A histidine set among methionines is the most distinctive residue of this site on the copper chaperone PCu(A)C, from a Betaproteobacteria bacterium. It lies on a surface of strands, with a loop nearby. The binder is a nanobody, and both chains are numbered sequentially, without an antibody numbering scheme.

Target: MRNVTGGTWITRALLAAAGLAFAWPGAAQELGISNAWVRAPVAGQKVVAGYVELTSATAAALVGAGSPLAARVEMHATTVEGGVMKMRPVERIELPAKTTVKLAPGGLHLMLVDLSRPLKEGERIPLTLVVAEDGKGKREVRVEAEVRGALGGKPHQRH

Starting nanobody: DVQLVESGGGLVQPGGSLRLSCAASGDTSGIYGMGWYRQAPGKQRELVATIYSDGSTIYADSVKGRFTISRDNAKNTVYLQMNSLRPEDTAVYYCNALKRTRDGWWDMYWGQGTLVTVSS

Folding the sequences together gives this model.
Amino acid sequence: MRNVTGGTWITRALLAAAGLAFAWPGAAQELGISNAWVRAPVAGQKVVAGYVELTSATAAALVGAGSPLAARVEMHATTVEGGVMKMRPVERIELPAKTTVKLAPGGLHLMLVDLSRPLKEGERIPLTLVVAEDGKGKREVRVEAEVRGALGGKPHQRH
Amino acid sequence: DVQLVESGGGLVQPGGSLRLSCAASGDTSGIYGMGWYRQAPGKQRELVATIYSDGSTIYADSVKGRFTISRDNAKNTVYLQMNSLRPEDTAVYYCNALKRTRDGWWDMYWGQGTLVTVSS
């Protein structure tokens, strides 16, 4: 049985390799997900907007979303007509290869409908994104979204 | 479409009360919730209170215990009773309605606003 006095060396090498181990051999097919967040609701609020930035290595589409904390998650595009904000459902958001697509305030967004519990600013909540590629089936991608205050501040800022 | 008409704004002393009304007309089927937002000079519009079609209500923390939202279903009218008013409650108050259509659209309507001034 070897005594591993160099365990700190192995740990340091593993940390460097862990950075490389998150690079999947098929990394060109991974979905890059960043800046996933939802607007903090007032307690009892039933409908909340959610946002995310997506970068697909290959041409794909976002075709659905969900969360265990909402009865449904809908995808919407926003227009303003005669002073009325209209949020039209979309069934598909194209993800051109190697292009960041932003779901952001005033544009494309997620709508979490009929929340099952209050959400607190600063917590992380599960979202599931459903992604499709041409000639391939759908796959589910899990992401954690940050609950942010009214201005959508970044999570690393202390209150 | 839905039209929203607010009334009841005005000048009031600190500690006073006002009651705002918002009447909805037009195609009011599918209204999911109605409520009030406010915008003070130089600030973003903020939620004050909402009443949903199931009768549940929500309030911003800044107005809890002082403001009460209510609804007259027969008149499609929502009221905001504002008590214990403070200078920081001075704002334009906007009625808001969120409508869910059969086709899955969410339509958000706004009134023109009514000014509330709390000043001695």

Structures and effects on binding are all computed, so read them as a model's plausible guesses, not as measurements. Every mutation is in the binder, and each design is built on and compared with the baseline, the best design so far.

## Design 1

The mutations are Y to H at position 52 in CDR2 and D to L at position 107 in CDR3. The tyrosine packs against target Q45 and K46 and hydrogen-bonds to the K46 backbone; the aspartate forms a salt bridge with target K86.

Predicted affinity increases, and this becomes the baseline. The histidine hydrogen-bonds to the backbone of target G44, the leucine rests against K86, and binder Y37 gains backbone partners in target V42 and A43. Lysine's hydrocarbon stem may suit leucine, but neither mutation is isolated.

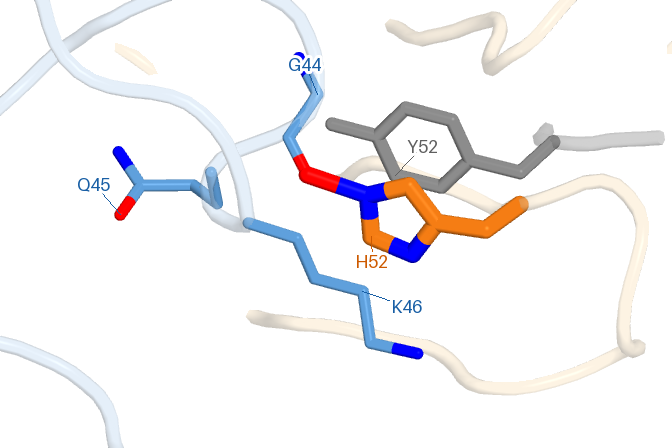
Y to H at position 52 beside target G44, Q45 and K46, with old side chains in gray, new in orange and target residues in blue. Only one of the repeated predictions is pictured each time, with dashes for its possible hydrogen bonds; the text goes by what most predictions agree on, which may be fewer bonds.

## Design 2

This design combines Y to D at position 32, T to L at 50 and D to W at 103. In CDR1, binder Y32 lies against target K46 and V47 and hydrogen-bonds to D114. The threonine contacts target G44, while the aspartate grazes P89.

Together they are expected to hurt badly. The binder shifts, the leucine spreads along target P41 through G44, and the tryptophan adds little. The new aspartate touches only target Q45; an acid is probably a poor partner for D114.

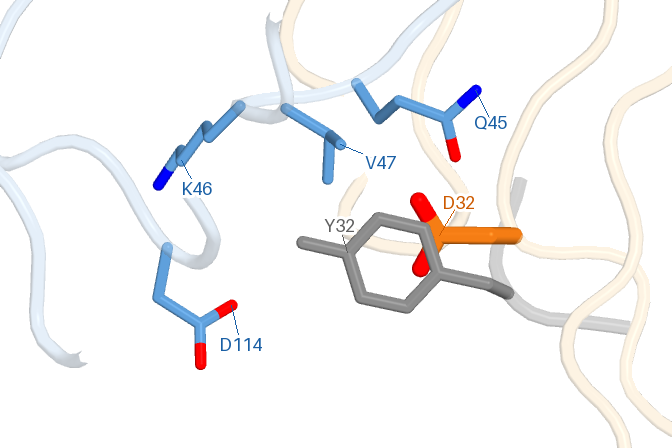
Y to D at position 32, with target Q45, K46, V47 and D114.

## Design 3

Here the mutations are T to Q at position 50, H to V at 52 and W to Y at 105. The first two old residues contact target G44, and the tryptophan covers target K86, R88 and P89.

Predicted affinity decreases. Tyrosine keeps the tryptophan's partners, but glutamine and valine hardly reach the target, and binder Y37 loses its hydrogen bonds. A looser hold on the target loop may be responsible.

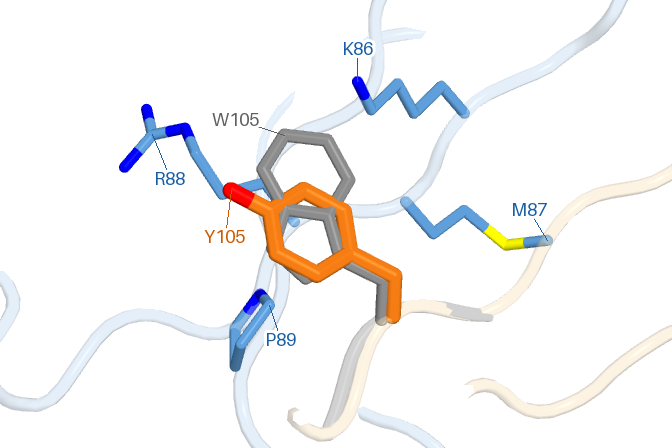
W to Y at position 105, with target K86, M87, R88 and P89.

## Design 4

CDR3 takes R to Y at position 100 and W to Y at 106. The arginine pairs with target E74, close to the like-charged R72. The tryptophan packs among target V47, H76, M87, M111 and V113, hydrogen-bonds to E74, and pairs backbones with M87.

Predicted affinity falls sharply, and the binder cannot be placed reliably. Changing both partners of E74 while shrinking the ring could remove an anchor.

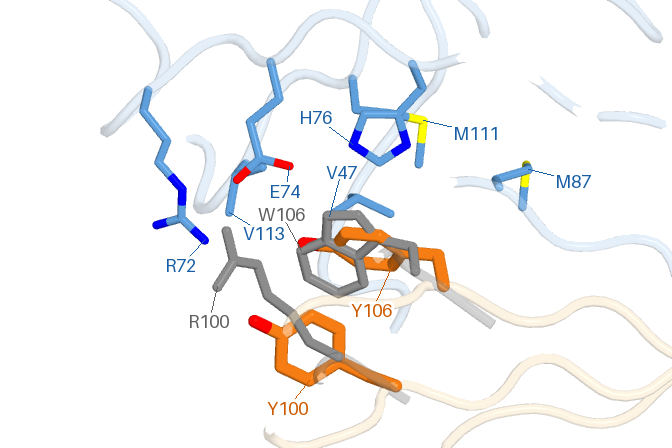
W to Y at position 106 and R to Y at 100, with target residues including E74, H76, M87 and M111.

## Design 5

The single mutation is D to N at position 103, where the aspartate only brushes target P89.

Predicted affinity is essentially unchanged, and the baseline stays. Asparagine is equally peripheral, suggesting the charge matters little here.

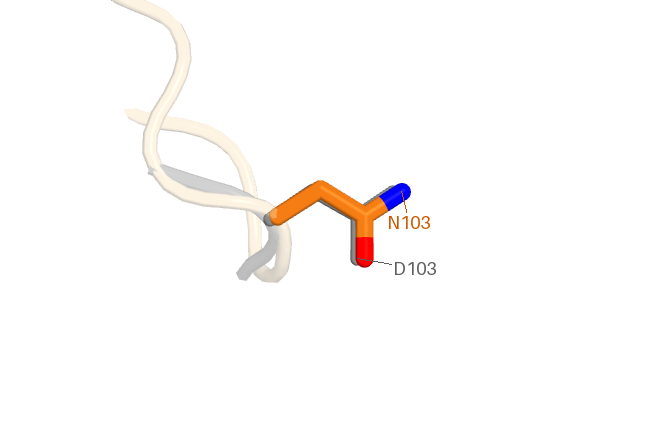
D to N at position 103, with no target residue close enough to draw.

## Design 6

This design has Y to Q at position 32, N to S at 96 and L to T at 98. The tyrosine contacts target K46, V47 and D114, the asparagine A43, and the leucine A43 and V47.

A large drop in predicted affinity follows. The binder moves, glutamine and serine find no stable partner, and threonine meets target V42. Uncovering V47 by removing two hydrophobic neighbors is a plausible cause.

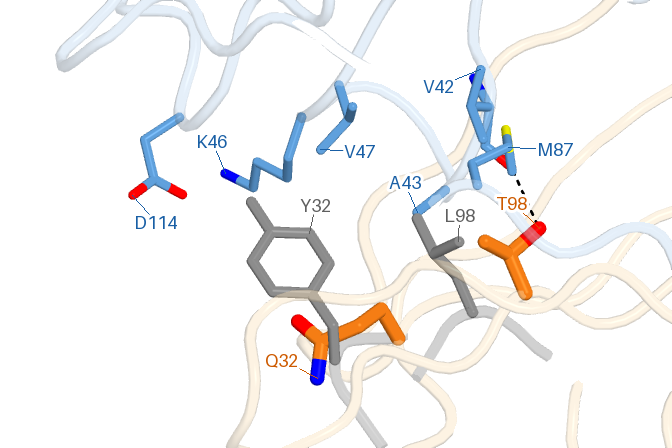
L to T at position 98 and Y to Q at 32, with target residues including V42, A43, V47 and D114.

## Design 7

The mutations are Y to W at position 32, G to N at 104 and L to I at 107. The tyrosine bridges target V47 and D114, the glycine skims H76, M87 and their neighbors, and the leucine leans on K86.

The combination is expected to hurt. Isoleucine and asparagine make much the same contacts as before, while tryptophan packs against target V47, V113 and D114 without the hydrogen bond. That loss, or the accompanying shift of the binder, may account for it.

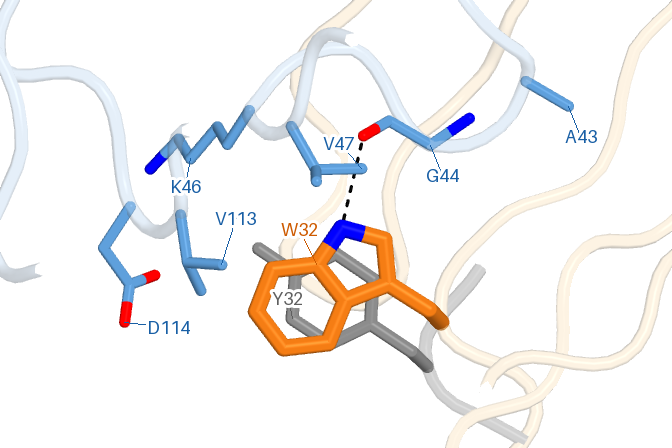
Y to W at position 32, with target residues including V47, V113 and D114.

## Design 8

The mutation is M to L at position 108. The methionine touches target A43 and M85, and its backbone hydrogen-bonds to that of M85.

This is expected to help, and it joins the baseline. Leucine keeps both interactions with M85 while the binder resettles: its T50 and H52 now bond to the backbone of target A43 and G44, and its Y37 gives up its hydrogen bonds. A shorter, less flexible hydrophobic side chain may simply fit better.

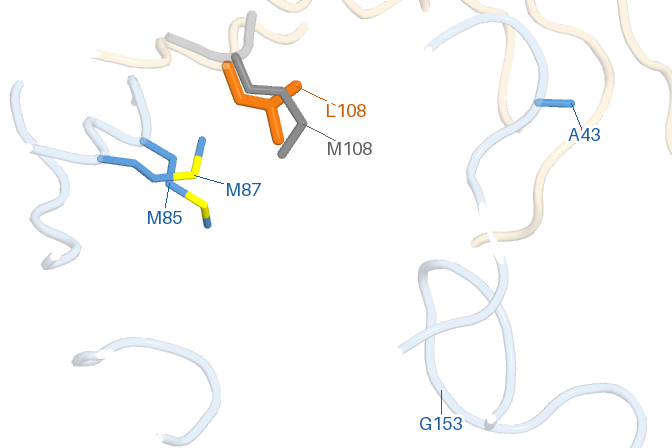
M to L at position 108, with target A43, M85, M87 and G153.

## Design 9

This design makes N to T at position 96, where asparagine lightly touches target Q45.

Predicted affinity goes down. Threonine has no lasting contact, and binder H52 loses hold of target G44. The asparagine may support the interface indirectly, since its own contact seems too faint to explain this.

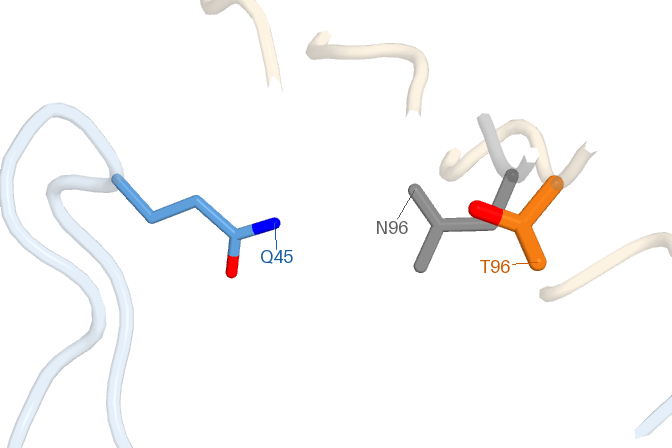
N to T at position 96, with target Q45.

## Design 10

The mutations are G to I at position 104 and W to E at 106. The glycine skims target H76, M87 and P89, and the tryptophan occupies the patch around M87 and M111.

The pair is expected to hurt severely, and no dependable binding position emerges. Glutamate would bring a negative charge to a largely hydrophobic patch beside target E74, though isoleucine could also crowd the site.

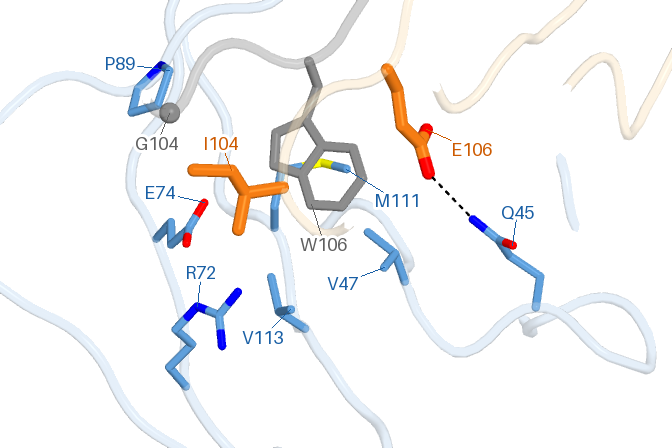
W to E at position 106 and G to I at 104, with target residues including E74, P89, M111 and V113.

## Design 11

Here H to T at position 52 accompanies L to Y at 108. The histidine lies along target G44 through K46, and the leucine against M85.

Predicted affinity decreases. Tyrosine preserves the M85 interactions, while threonine touches only G44. The ring's bulk or the reduced loop contact could be the cost.

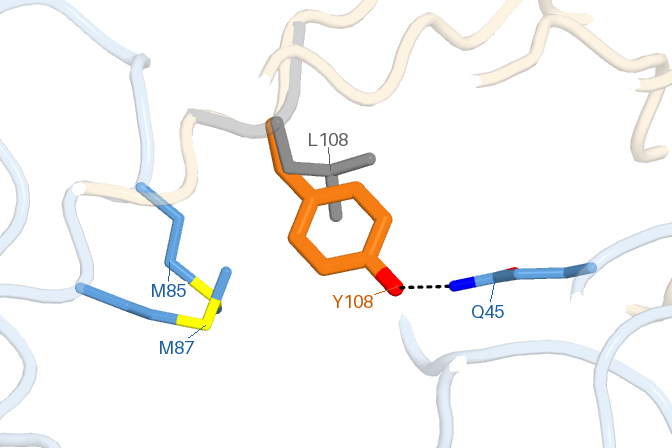
L to Y at position 108, with target Q45, M85 and M87.

## Design 12

D to N at position 103 is now made alongside binder L108. The aspartate still just reaches target P89.

No real change in affinity is predicted, so the baseline stands. Asparagine remains at the fringe, and some loop contacts rearrange without apparent consequence.

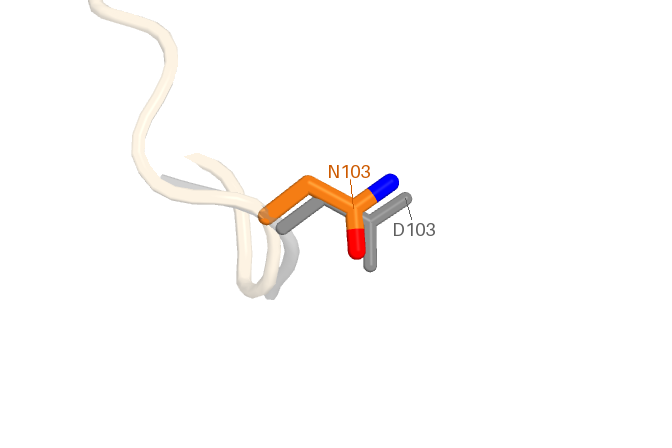
D to N at position 103, with no target residue near enough to show.

## Design 13

The mutation is H to S at position 52. The histidine packs along target G44, Q45 and K46 and pairs backbones with G44.

Predicted affinity holds about level, and the baseline is kept. Serine scarcely meets G44, so the histidine's contacts apparently contribute little in this setting.

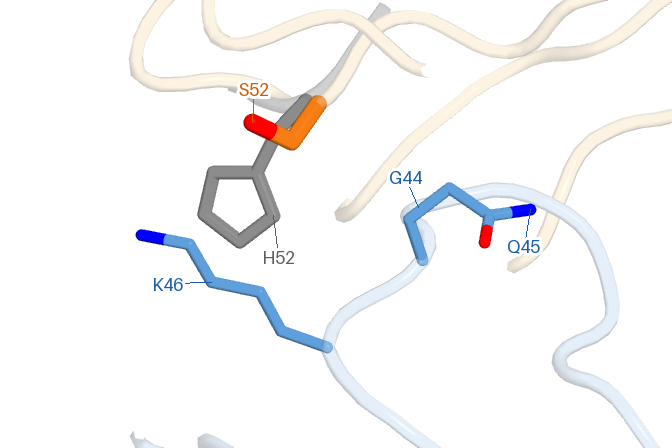
H to S at position 52, with target G44, Q45 and K46.

## Design 14

This design makes L to F at position 108, where leucine packs and pairs backbones with target M85.

Predicted affinity decreases steeply. Phenylalanine keeps those interactions and adds target V42 and M87, but binder T50 and H52 lose their hydrogen bonds to the loop. An aromatic ring may disturb the fit, though the contacts do not explain why this fares worse than the tyrosine design.

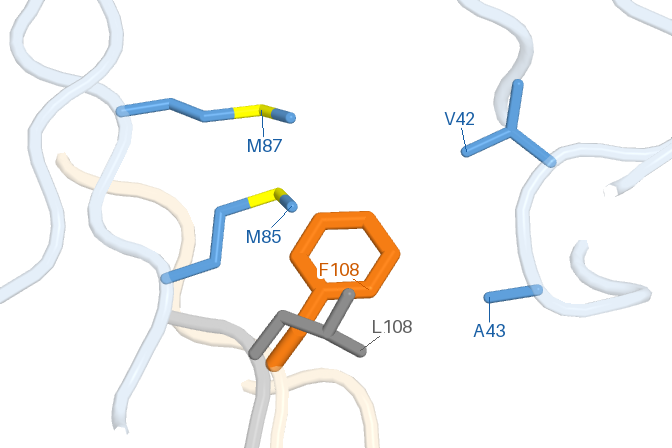
L to F at position 108, with target V42, A43, M85 and M87.

## Design 15

CDR1 takes Y to K at position 32 and G to L at 33. The tyrosine packs against target Q45 and V47 and hydrogen-bonds to D114 and the Q45 backbone; the glycine grazes Q45.

These mutations are expected to hurt. Leucine packs against Q45, but lysine finds no steady partner, even with D114 available. Opposite charge alone seems a poor substitute for the ring and hydroxyl.

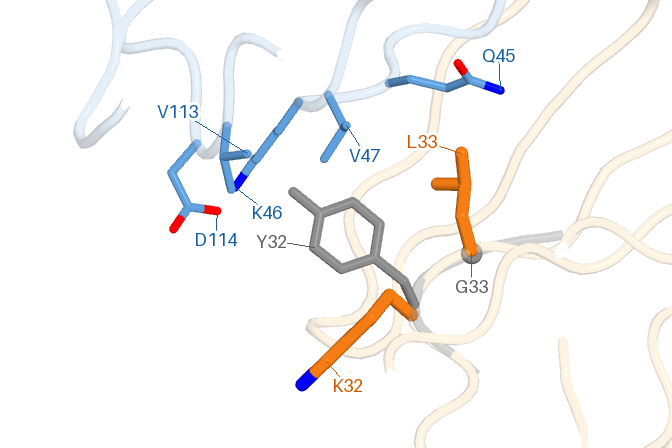
Y to K at position 32 and G to L at 33, with target residues including Q45, V47 and D114.

## Design 16

The mutations are G to N at position 33, H to Y at 52 and T to L at 101. The glycine brushes target Q45, the histidine follows G44 through K46, and the threonine has no consistent contact.

Predicted affinity rises, making this the baseline. The restored tyrosine packs against target K46 and bonds to its backbone, and binder S56 also hydrogen-bonds to K46. A better hold on that lysine may help, although the asparagine and leucine, neither with a steady contact, could act indirectly.

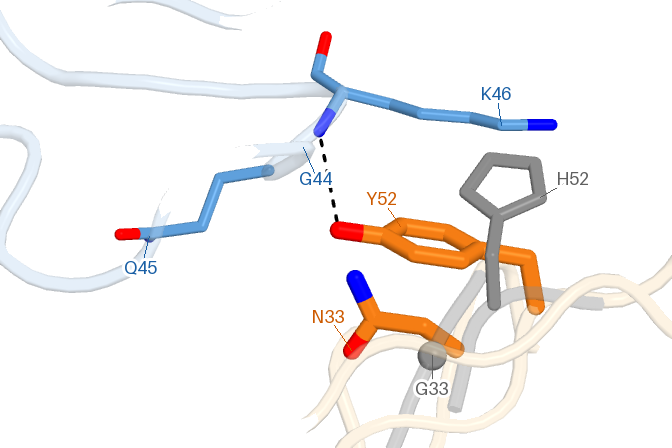
H to Y at position 52 and G to N at 33, with target G44, Q45 and K46.

## Design 17

The mutation is Y to N at position 52, where tyrosine holds target K46 by side chain and backbone.

This is expected to hurt. Asparagine only skims target G44, and binder S56 loses its bond to K46. Tyrosine's reach probably matters in this arrangement.

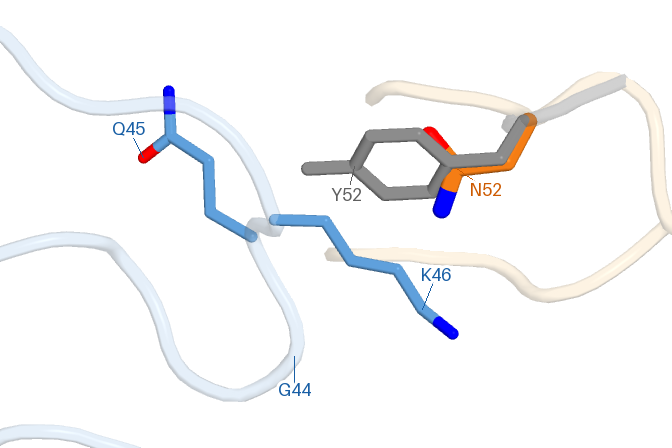
Y to N at position 52, with target G44, Q45 and K46.

## What the target favors

Design 16 is the best overall, with a confidently modelled interface and far higher predicted affinity than the start. It carries G to N at position 33, T to L at 101, D to L at 107 and M to L at 108.

Final nanobody: DVQLVESGGGLVQPGGSLRLSCAASGDTSGIYNMGWYRQAPGKQRELVATIYSDGSTIYADSVKGRFTISRDNAKNTVYLQMNSLRPEDTAVYYCNALKRLRDGWWLLYWGQGTLVTVSS

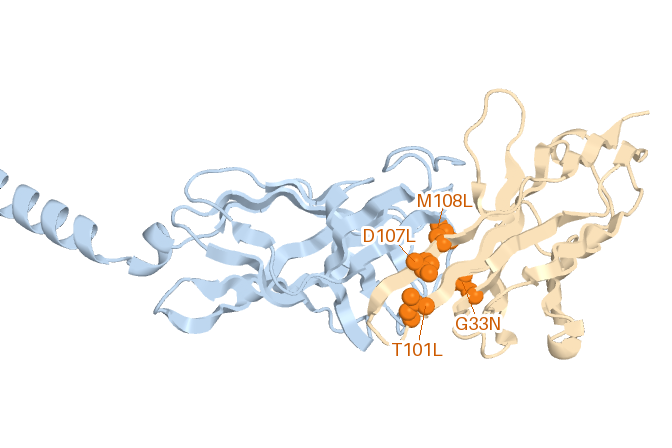
The final complex, with the target pale blue, the binder pale orange and side chains that differ from the start as orange spheres.

The predictions favor binder W106 in the patch around target H76, M87 and M111, with binder R100 pairing with target E74. They also favor binder Y32, its ring on target V47 and its hydroxyl toward D114. Designs replacing these residues all fare worse, though always with other mutations present.

Along the target's strand, binder L108 suits M85, L107 is compatible with K86, and W105 covers K86, R88 and P89. At the loop, binder Y52, D54 and S56 surround target K46, while binder L47 and I58 give hydrophobic cover to V42. Binder position 103 accepts aspartate or asparagine.

The predictions argue against aromatic rings at binder position 108, threonine at 96, asparagine in place of Y52 and, less cleanly, charged residues at 32 or an acid at 106.